# Reshaping a nanobody against an SRPBCC family protein

The target, an SRPBCC family protein from Pseudomonadota: MSQQRIDVVQEFRKPVEEVFAYLADHNNLTKVFGIPVKRVRDGQGDVNGVGSVRSMGFAPLAVEETVVGVVQNQSIDYEITRGGGPLKNHHGRLTFTKTASGSRVQWSITFESPLPVVGTVVRQVLKQGLSMGLRKIA

The starting nanobody: QVKLEESGGGLVQAGGSLRLSCAASGRTFSLYDVGWFRQTPGKERELVAAILGGDSSTHYADSVKGRFTISRDNAKSTVYLQMNSLKPEDTAVYYCAAQLWDIIFLYWGPGTQVTVSS

Folding the sequences together gives this model.
Amino acid sequence: MSQQRIDVVQEFRKPVEEVFAYLADHNNLTKVFGIPVKRVRDGQGDVNGVGSVRSMGFAPLAVEETVVGVVQNQSIDYEITRGGGPLKNHHGRLTFTKTASGSRVQWSITFESPLPVVGTVVRQVLKQGLSMGLRKIA
Amino acid sequence: QVKLEESGGGLVQAGGSLRLSCAASGRTFSLYDVGWFRQTPGKERELVAAILGGDSSTHYADSVKGRFTISRDNAKSTVYLQMNSLKPEDTAVYYCAAQLWDIIFLYWGPGTQVTVSS
Repeated sequence: MSQQRIDVVQEFRKPVEEVFAYLADHNNLTKVFGIPVKRVRDGQGDVNGVGSVRSMGFAPLAVEETVVGVVQNQSIDYEITRGGGPLKNHHGRLTFTKTASGSRVQWSITFESPLPVVGTVVRQVLKQGLSMGLRKIA
Repeated sequence: QVKLEESGGGLVQAGGSLRLSCAASGRTFSLYDVGWFRQTPGKERELVAAILGGDSSTHYADSVKGRFTISRDNAKSTVYLQMNSLKPEDTAVYYCAAQLWDIIFLYWGPGTQVTVSS
């Protein structure tokens, strides 16, 4: 198994609370990824919080991701819980930081691939897509 | 990055057949899930058929089951849609699209027109 890591950083001229609220809402991720994204299970106490699930893409190609951790205005952690093909141990983390001119988001993704070349292609495609998606909403 | 191009569209009489091709450029096309979609004016794109990367599992919309067959030739980096027993209702622009499984970023071709006359 080959380990892969992606880190994408995007600066925003918006308060950290605004950027966090936007990206924490599963349904807003459609504008980041350019595909259908919808919440299919509510979280405990907060519909977008821990335990909430989003479906991403077109059935039957859709992937489900579950929020596994939230620290308000600081971080969101999630994992693929349906789909993802041959990749294993996928974990995503958004980290939110206040800056002098607004805020910064770091989007980190780790996963394992059975073949190094497969992992490299996936990493490059995902990094490009996340960078482009975050710029669109900045 | 994957670039896709559809071909094989055209005018055909009802009951006829066409074979659409989705040719890809780029590395590792066999890893991608590929879907054929269609769109008529004023309507959203609908998934017609999909073939998954890895195990090549196939999926079909109910409206085309038994008439359409999706297949792939990874050596040629091409996915095919064989369309038999065509109906006027199948008239649309047909698009192919590709994605990697845990990354929901579809790459689209420019589309090919299929017109089925009655």

The site is largely hydrophobic. It includes the target's helical residues F33 and V117 to L130, strand residues M56, V63 and I80, and loops at I35, G57 to L61 and G83 to L87.

All structures and binding effects here are computed, not measured. Numbering runs sequentially along each chain, without an antibody scheme. Mutations are always in the binder, and each mutant is built on and compared with the baseline, the best design so far.

## D102G+I104P+L106W

Would D102G+I104P+L106W hurt how this binder sticks to the target? No, it is predicted to help greatly, and becomes the baseline.

All three sit in CDR3. G102 removes a charge that lay against the target's hydrophobic I80. P104 settles on the target's F33 and M56, where isoleucine only grazed F33 and I35. W106 keeps leucine's contacts with the target's I35 and F58 and adds L61. A better hydrophobic fit is plausible, though no single mutation can be credited.

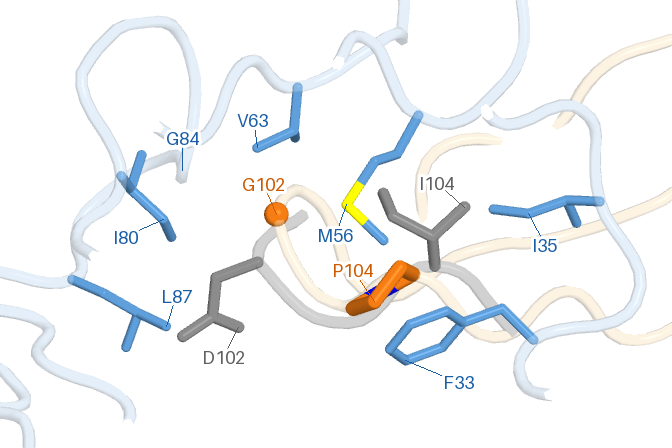
D102G and I104P near the target's F33, M56 and I80, with old side chains gray, new ones orange and target residues blue. Each close-up shows one of several predicted models, with close polar atoms joined by dashes; the text counts only contacts that most of the models share.

## D33F+Q99K+I103Y+Y107M

Does D33F+Q99K+I103Y+Y107M retain less affinity than the baseline? Yes, far less is predicted, so the baseline stands.

The mutant has no reliable modelled pose. In the baseline, Q99 hydrogen-bonds to the backbone of the target's L61 and I103 lies on its V122, V125 and L126, while D33 and Y107 make only glancing contact. Losing that bond or crowding the helix could be responsible.

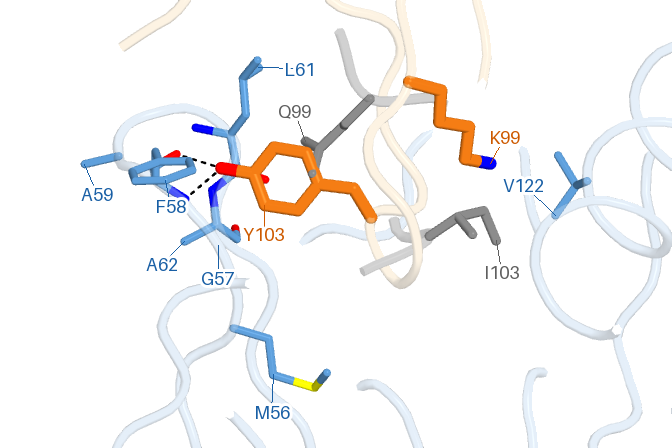
I103Y and Q99K with the target's F58, L61 and V122.

## L31Y+L52R

Is the interaction likely to be reinforced by L31Y+L52R? Yes, the prediction improves, and both are carried forward.

Each leucine only brushed the target. In CDR1, Y31 now rests on the target's L115 and V118. In CDR2, R52 lies along the target's L61 and hydrogen-bonds to the P60 backbone. Longer side chains seem to close gaps here, and the binder's W101 and I103 gain contacts too.

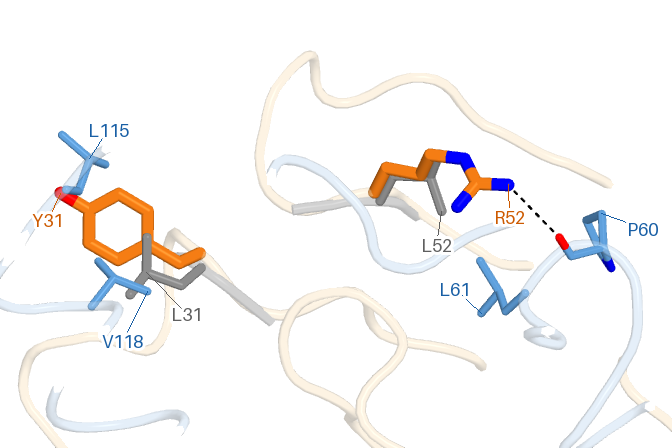
L31Y and L52R with the target's P60, L61, L115 and V118.

## R52F+W101V+F105I

Would R52F+W101V+F105I disrupt binding? No, predicted binding looks undisturbed, and the baseline stays.

F52 gives up the hydrogen bond but covers the target's P60 and L61. Of tryptophan's five target partners, V101 keeps only P86. I105 holds the target's F33 and G129, trading L126 and L130 for V125. The contacts do not explain why these losses cost so little.

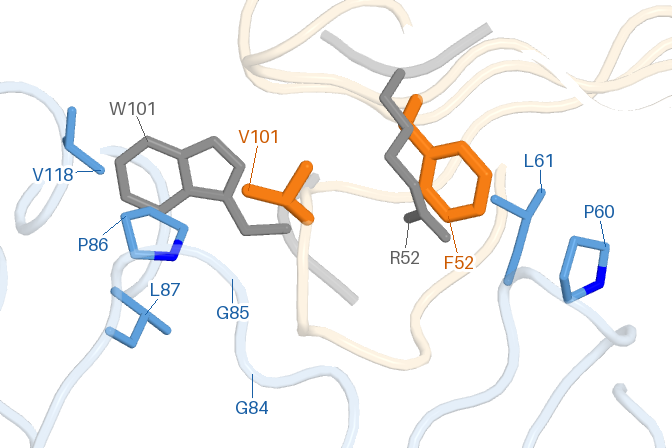
W101V and R52F with the target's P60, L61, P86 and L87.

## R52M+H59F+P104I

Should R52M+H59F+P104I be considered a gain-of-binding variant? No, it is predicted to lose a great deal, and is dropped.

M52 keeps the target's L61 but loses the hydrogen bond, and F59 sits on its P60 as histidine did. I104 adds the target's I35 and V63 to F33 and M56, so more contact is not necessarily better. The bond alone is an unlikely explanation, since the R52F mutant also lacks it.

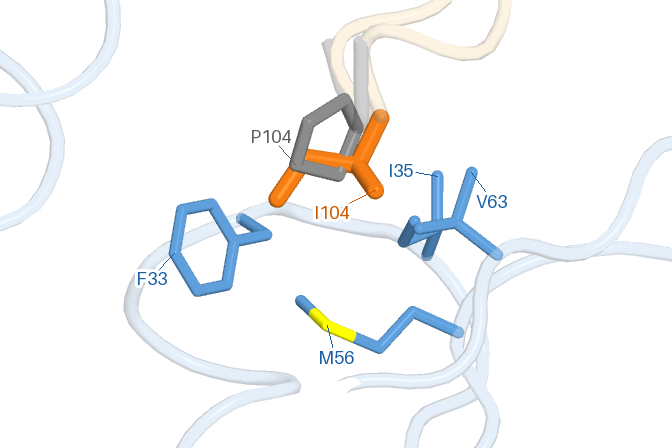
P104I with the target's F33, I35, M56 and V63.

## Y31H+Q99L+L100Q

Would Y31H+Q99L+L100Q weaken the binder's hold? Yes, it is predicted to hurt badly, and nothing is kept.

No dependable pose emerges. Baseline Y31 and L100 cover hydrophobic target residues between L115 and V122, which probably suit the more polar replacements less well. Leucine at 99 also cannot make glutamine's side-chain hydrogen bond.

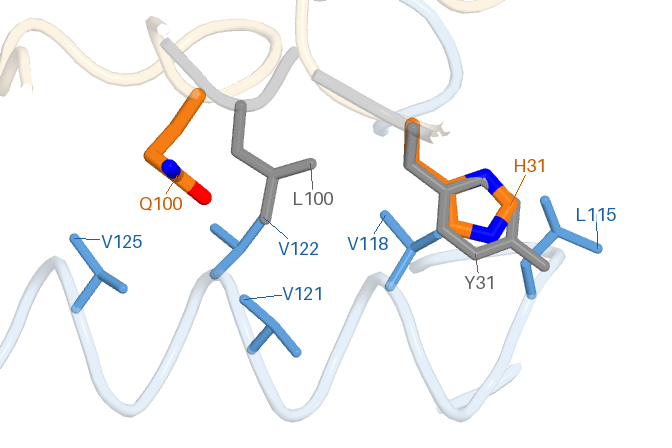
L100Q and Y31H with the target's L115, V118, V121 and V122.

## S56G+I103T+P104V

Does S56G+I103T+P104V retain less affinity than the baseline? No, it is predicted to hold more, and takes over as baseline.

T103 keeps the target's V122 and L126 and exchanges L87 for V125. V104 adds the target's V63 to F33 and M56. Compact, branched side chains may fit well here. Binder position 56 has no steady contact before or after.

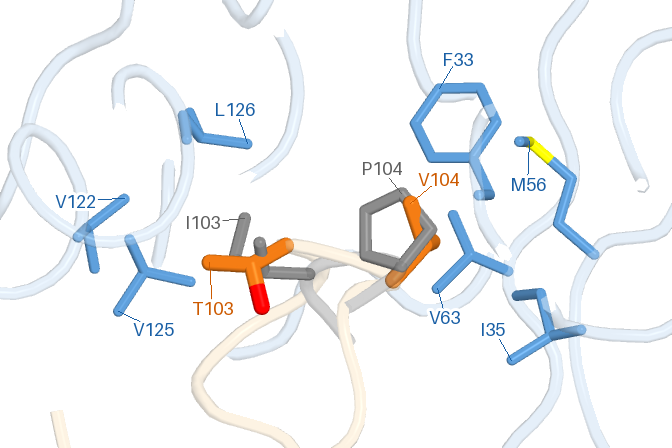
I103T and P104V with the target's F33, M56, V63, V125 and L126.

## V34I+T103L+V104M+W106N

Is V34I+T103L+V104M+W106N likely to reinforce the interaction? No, it is likely to undermine it severely, and is discarded.

The pose shifts. L103 leaves the target's V122 and V125 for L87, M104 leaves M56 and V63 for V125 and L126, and N106 loses L61. Binder position 34 stays out of contact. The longer side chains at 103 and 104 may push CDR3 out of place.

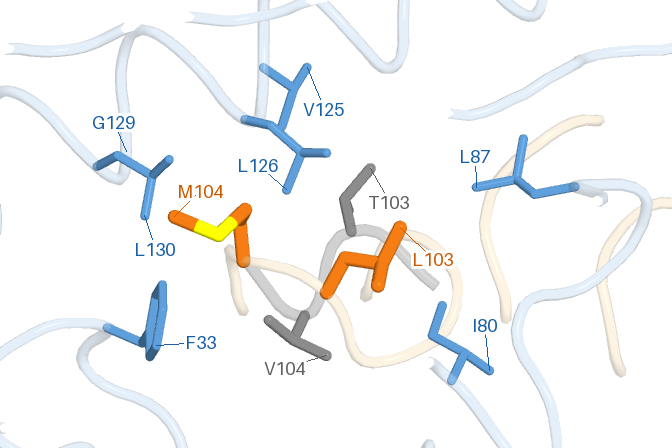
V104M and T103L with the target's F33, L87, V125 and L126.

## Y31L+G102D+T103I+W106L

Would Y31L+G102D+T103I+W106L disrupt binding? Yes, a large disruption is predicted, so the baseline holds.

All four restore starting residues. D102 brings a negative charge close to the target's E65, which probably repels it. L31 trades the target's L115 for V121, I103 keeps only L126, and L106 falls short of L61.

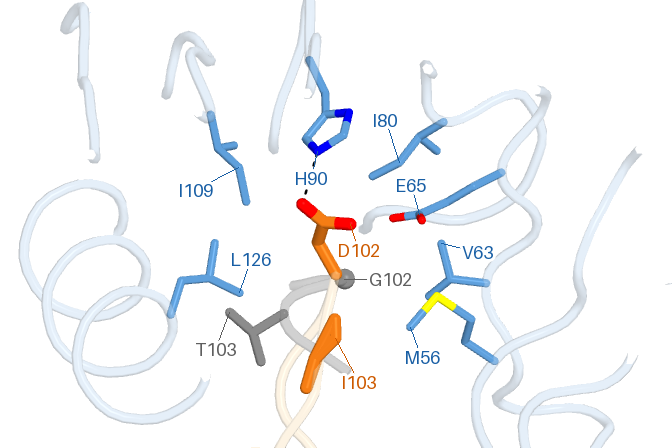
G102D and T103I with the target's E65, I80 and L126.

## R52Y+T103I+F105L+Y107H

Should R52Y+T103I+F105L+Y107H count as a gain of binding? No, the computed loss is large, and it is set aside.

L105 only skims the target where phenylalanine sat against F33, L126, G129 and L130. H107 loses the target's V125, I103 moves toward its V63 and I80, and Y52 lacks the hydrogen bond. Thinner coverage of the target's helix may explain the decline.

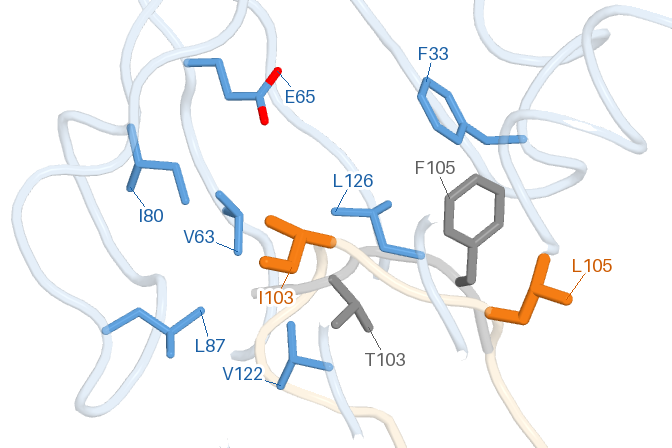
T103I and F105L with the target's F33, V63, I80 and L126.

## D33S+G53P+T103V+V104P

Would D33S+G53P+T103V+V104P hurt how the binder sticks? No, it should help according to the prediction, and becomes the baseline.

S33 meets the target's L61 without aspartate's charge. V103 offers a fully nonpolar side chain to the target's V122 and L126, while P104 keeps F33 and M56; they give up V125 and V63, respectively. Position 53 makes no steady contact either way, though both prolines may stiffen their loops. The binder's T28 and Y32 also gain the target's V121.

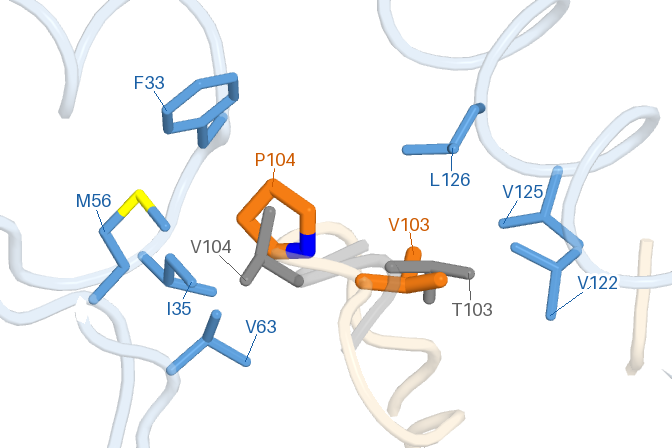
V104P and T103V with the target's F33, M56, V122 and L126.

## H59Y+G102Q+P104L+W106I

Does H59Y+G102Q+P104L+W106I retain less affinity? Yes, much less is expected, and the baseline is unchanged.

Its pose is too uncertain to read. Baseline G102 makes a backbone-to-backbone hydrogen bond with the target's G83, a close approach that a side chain might obstruct. The mutant also replaces the residues resting on the target's P60, F33 and F58, so the cause is unresolved.

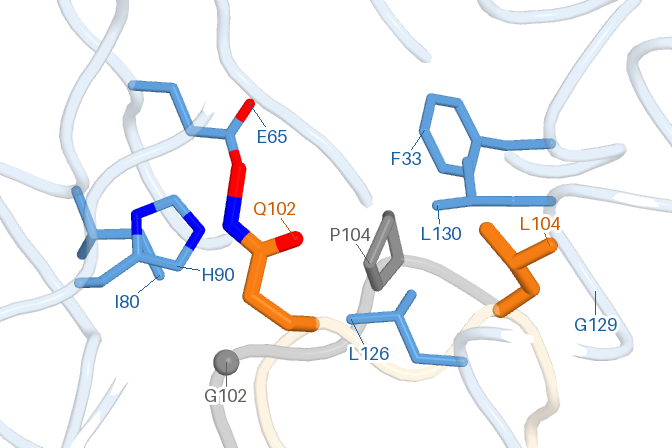
G102Q and P104L with the target's F33, E65 and I80.

## Y32R+S33T+A50L

Is Y32R+S33T+A50L likely to strengthen the interaction? No, it is predicted to weaken it sharply, and is not kept.

No convincing pose is found. Baseline S33 and A50 both touch the target's L61, where larger side chains may not fit. R32 also puts a charge where tyrosine met the target's hydrophobic V121.

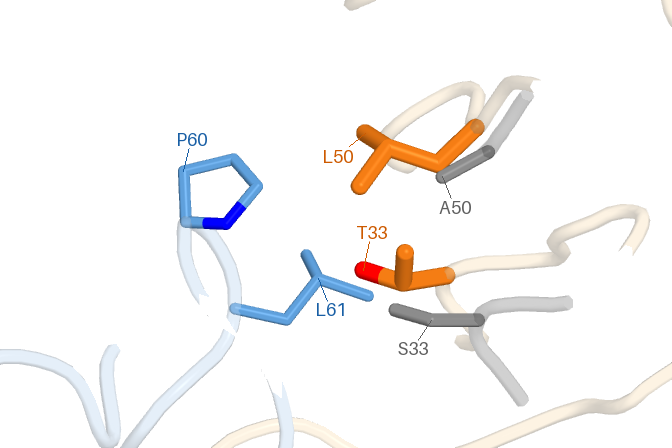
A50L and S33T with the target's P60 and L61.

## L100Q+W101F

Would L100Q+W101F disrupt binding? Yes, predicted binding falls, so the baseline remains.

Q100 keeps the target's V122 but loses V121 and V125, consistent with a polar group suiting valines poorly. F101 still covers the target's G84 to P86 but misses G83.

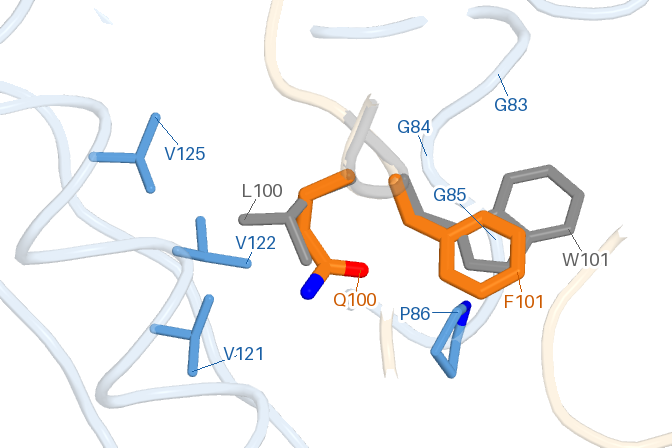
W101F and L100Q with the target's G83 to P86, V121, V122 and V125.

## Y31T+V103L+W106L

Should Y31T+V103L+W106L be considered a gain-of-binding variant? No, it loses heavily in the prediction, and is dropped.

T31 just brushes the target's V118, where tyrosine covered V117 and V118. L106 again misses the target's L61. L103 adds the target's V125, which apparently cannot make up for the loss of two aromatic rings.

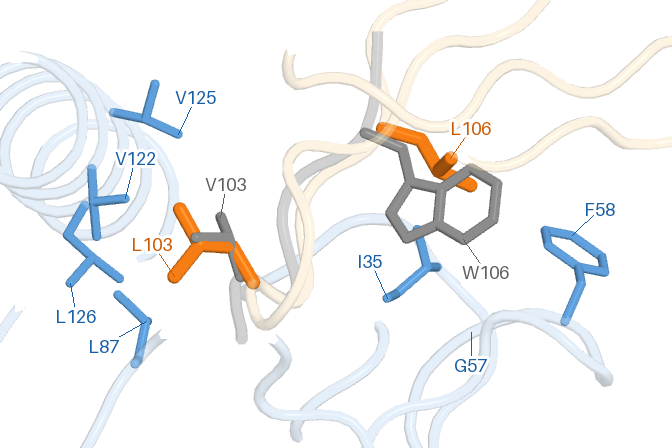
V103L and W106L with the target's I35, F58, V122, V125 and L126.

## The best design

The best design carries L31Y+D33S+L52R+G53P+S56G+D102G+I103V+I104P+L106W. It has a confidently modelled interface and is predicted to bind far better than the start.

Its sequence: QVKLEESGGGLVQAGGSLRLSCAASGRTFSYYSVGWFRQTPGKERELVAAIRPGDGSTHYADSVKGRFTISRDNAKSTVYLQMNSLKPEDTAVYYCAAQLWGVPFWYWGPGTQVTVSS

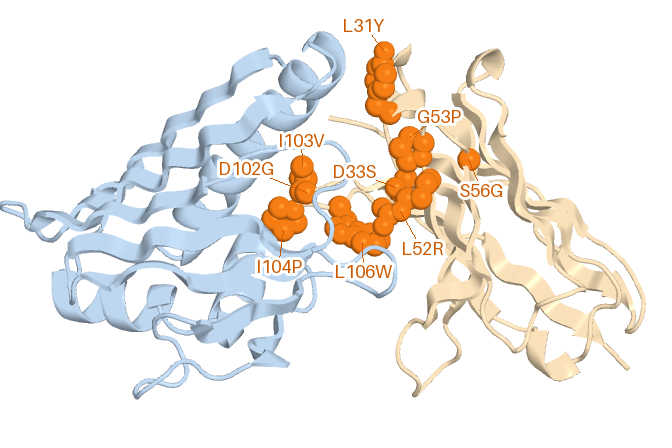
The whole final complex, target pale blue and binder pale orange, with side chains that differ from the start as orange spheres.

## What this target wants from a binder

The predictions favor a mostly hydrophobic CDR3, though mutations came in groups and each preference is an inference. They favor leucine at binder position 100 against the target's helical valines, glycine at 102 beside its G83, compact valine or threonine at 103, and proline or valine at 104. Tryptophan at 106 spans the target's I35, F58 and L61. W101 and F105 make broad contacts, although one mutant replaces both at no clear predicted cost.

Around that core, the predictions favor binder Y31 on the target's V118, small residues at 33 and 50 beside its L61, and Q99 and R52 bonding to that loop's backbone, with phenylalanine a possible alternative at 52. They disfavor an acid at 102 near the target's E65, glutamine at 100, longer side chains at 104, and anything smaller than the rings tried at 31 and 106.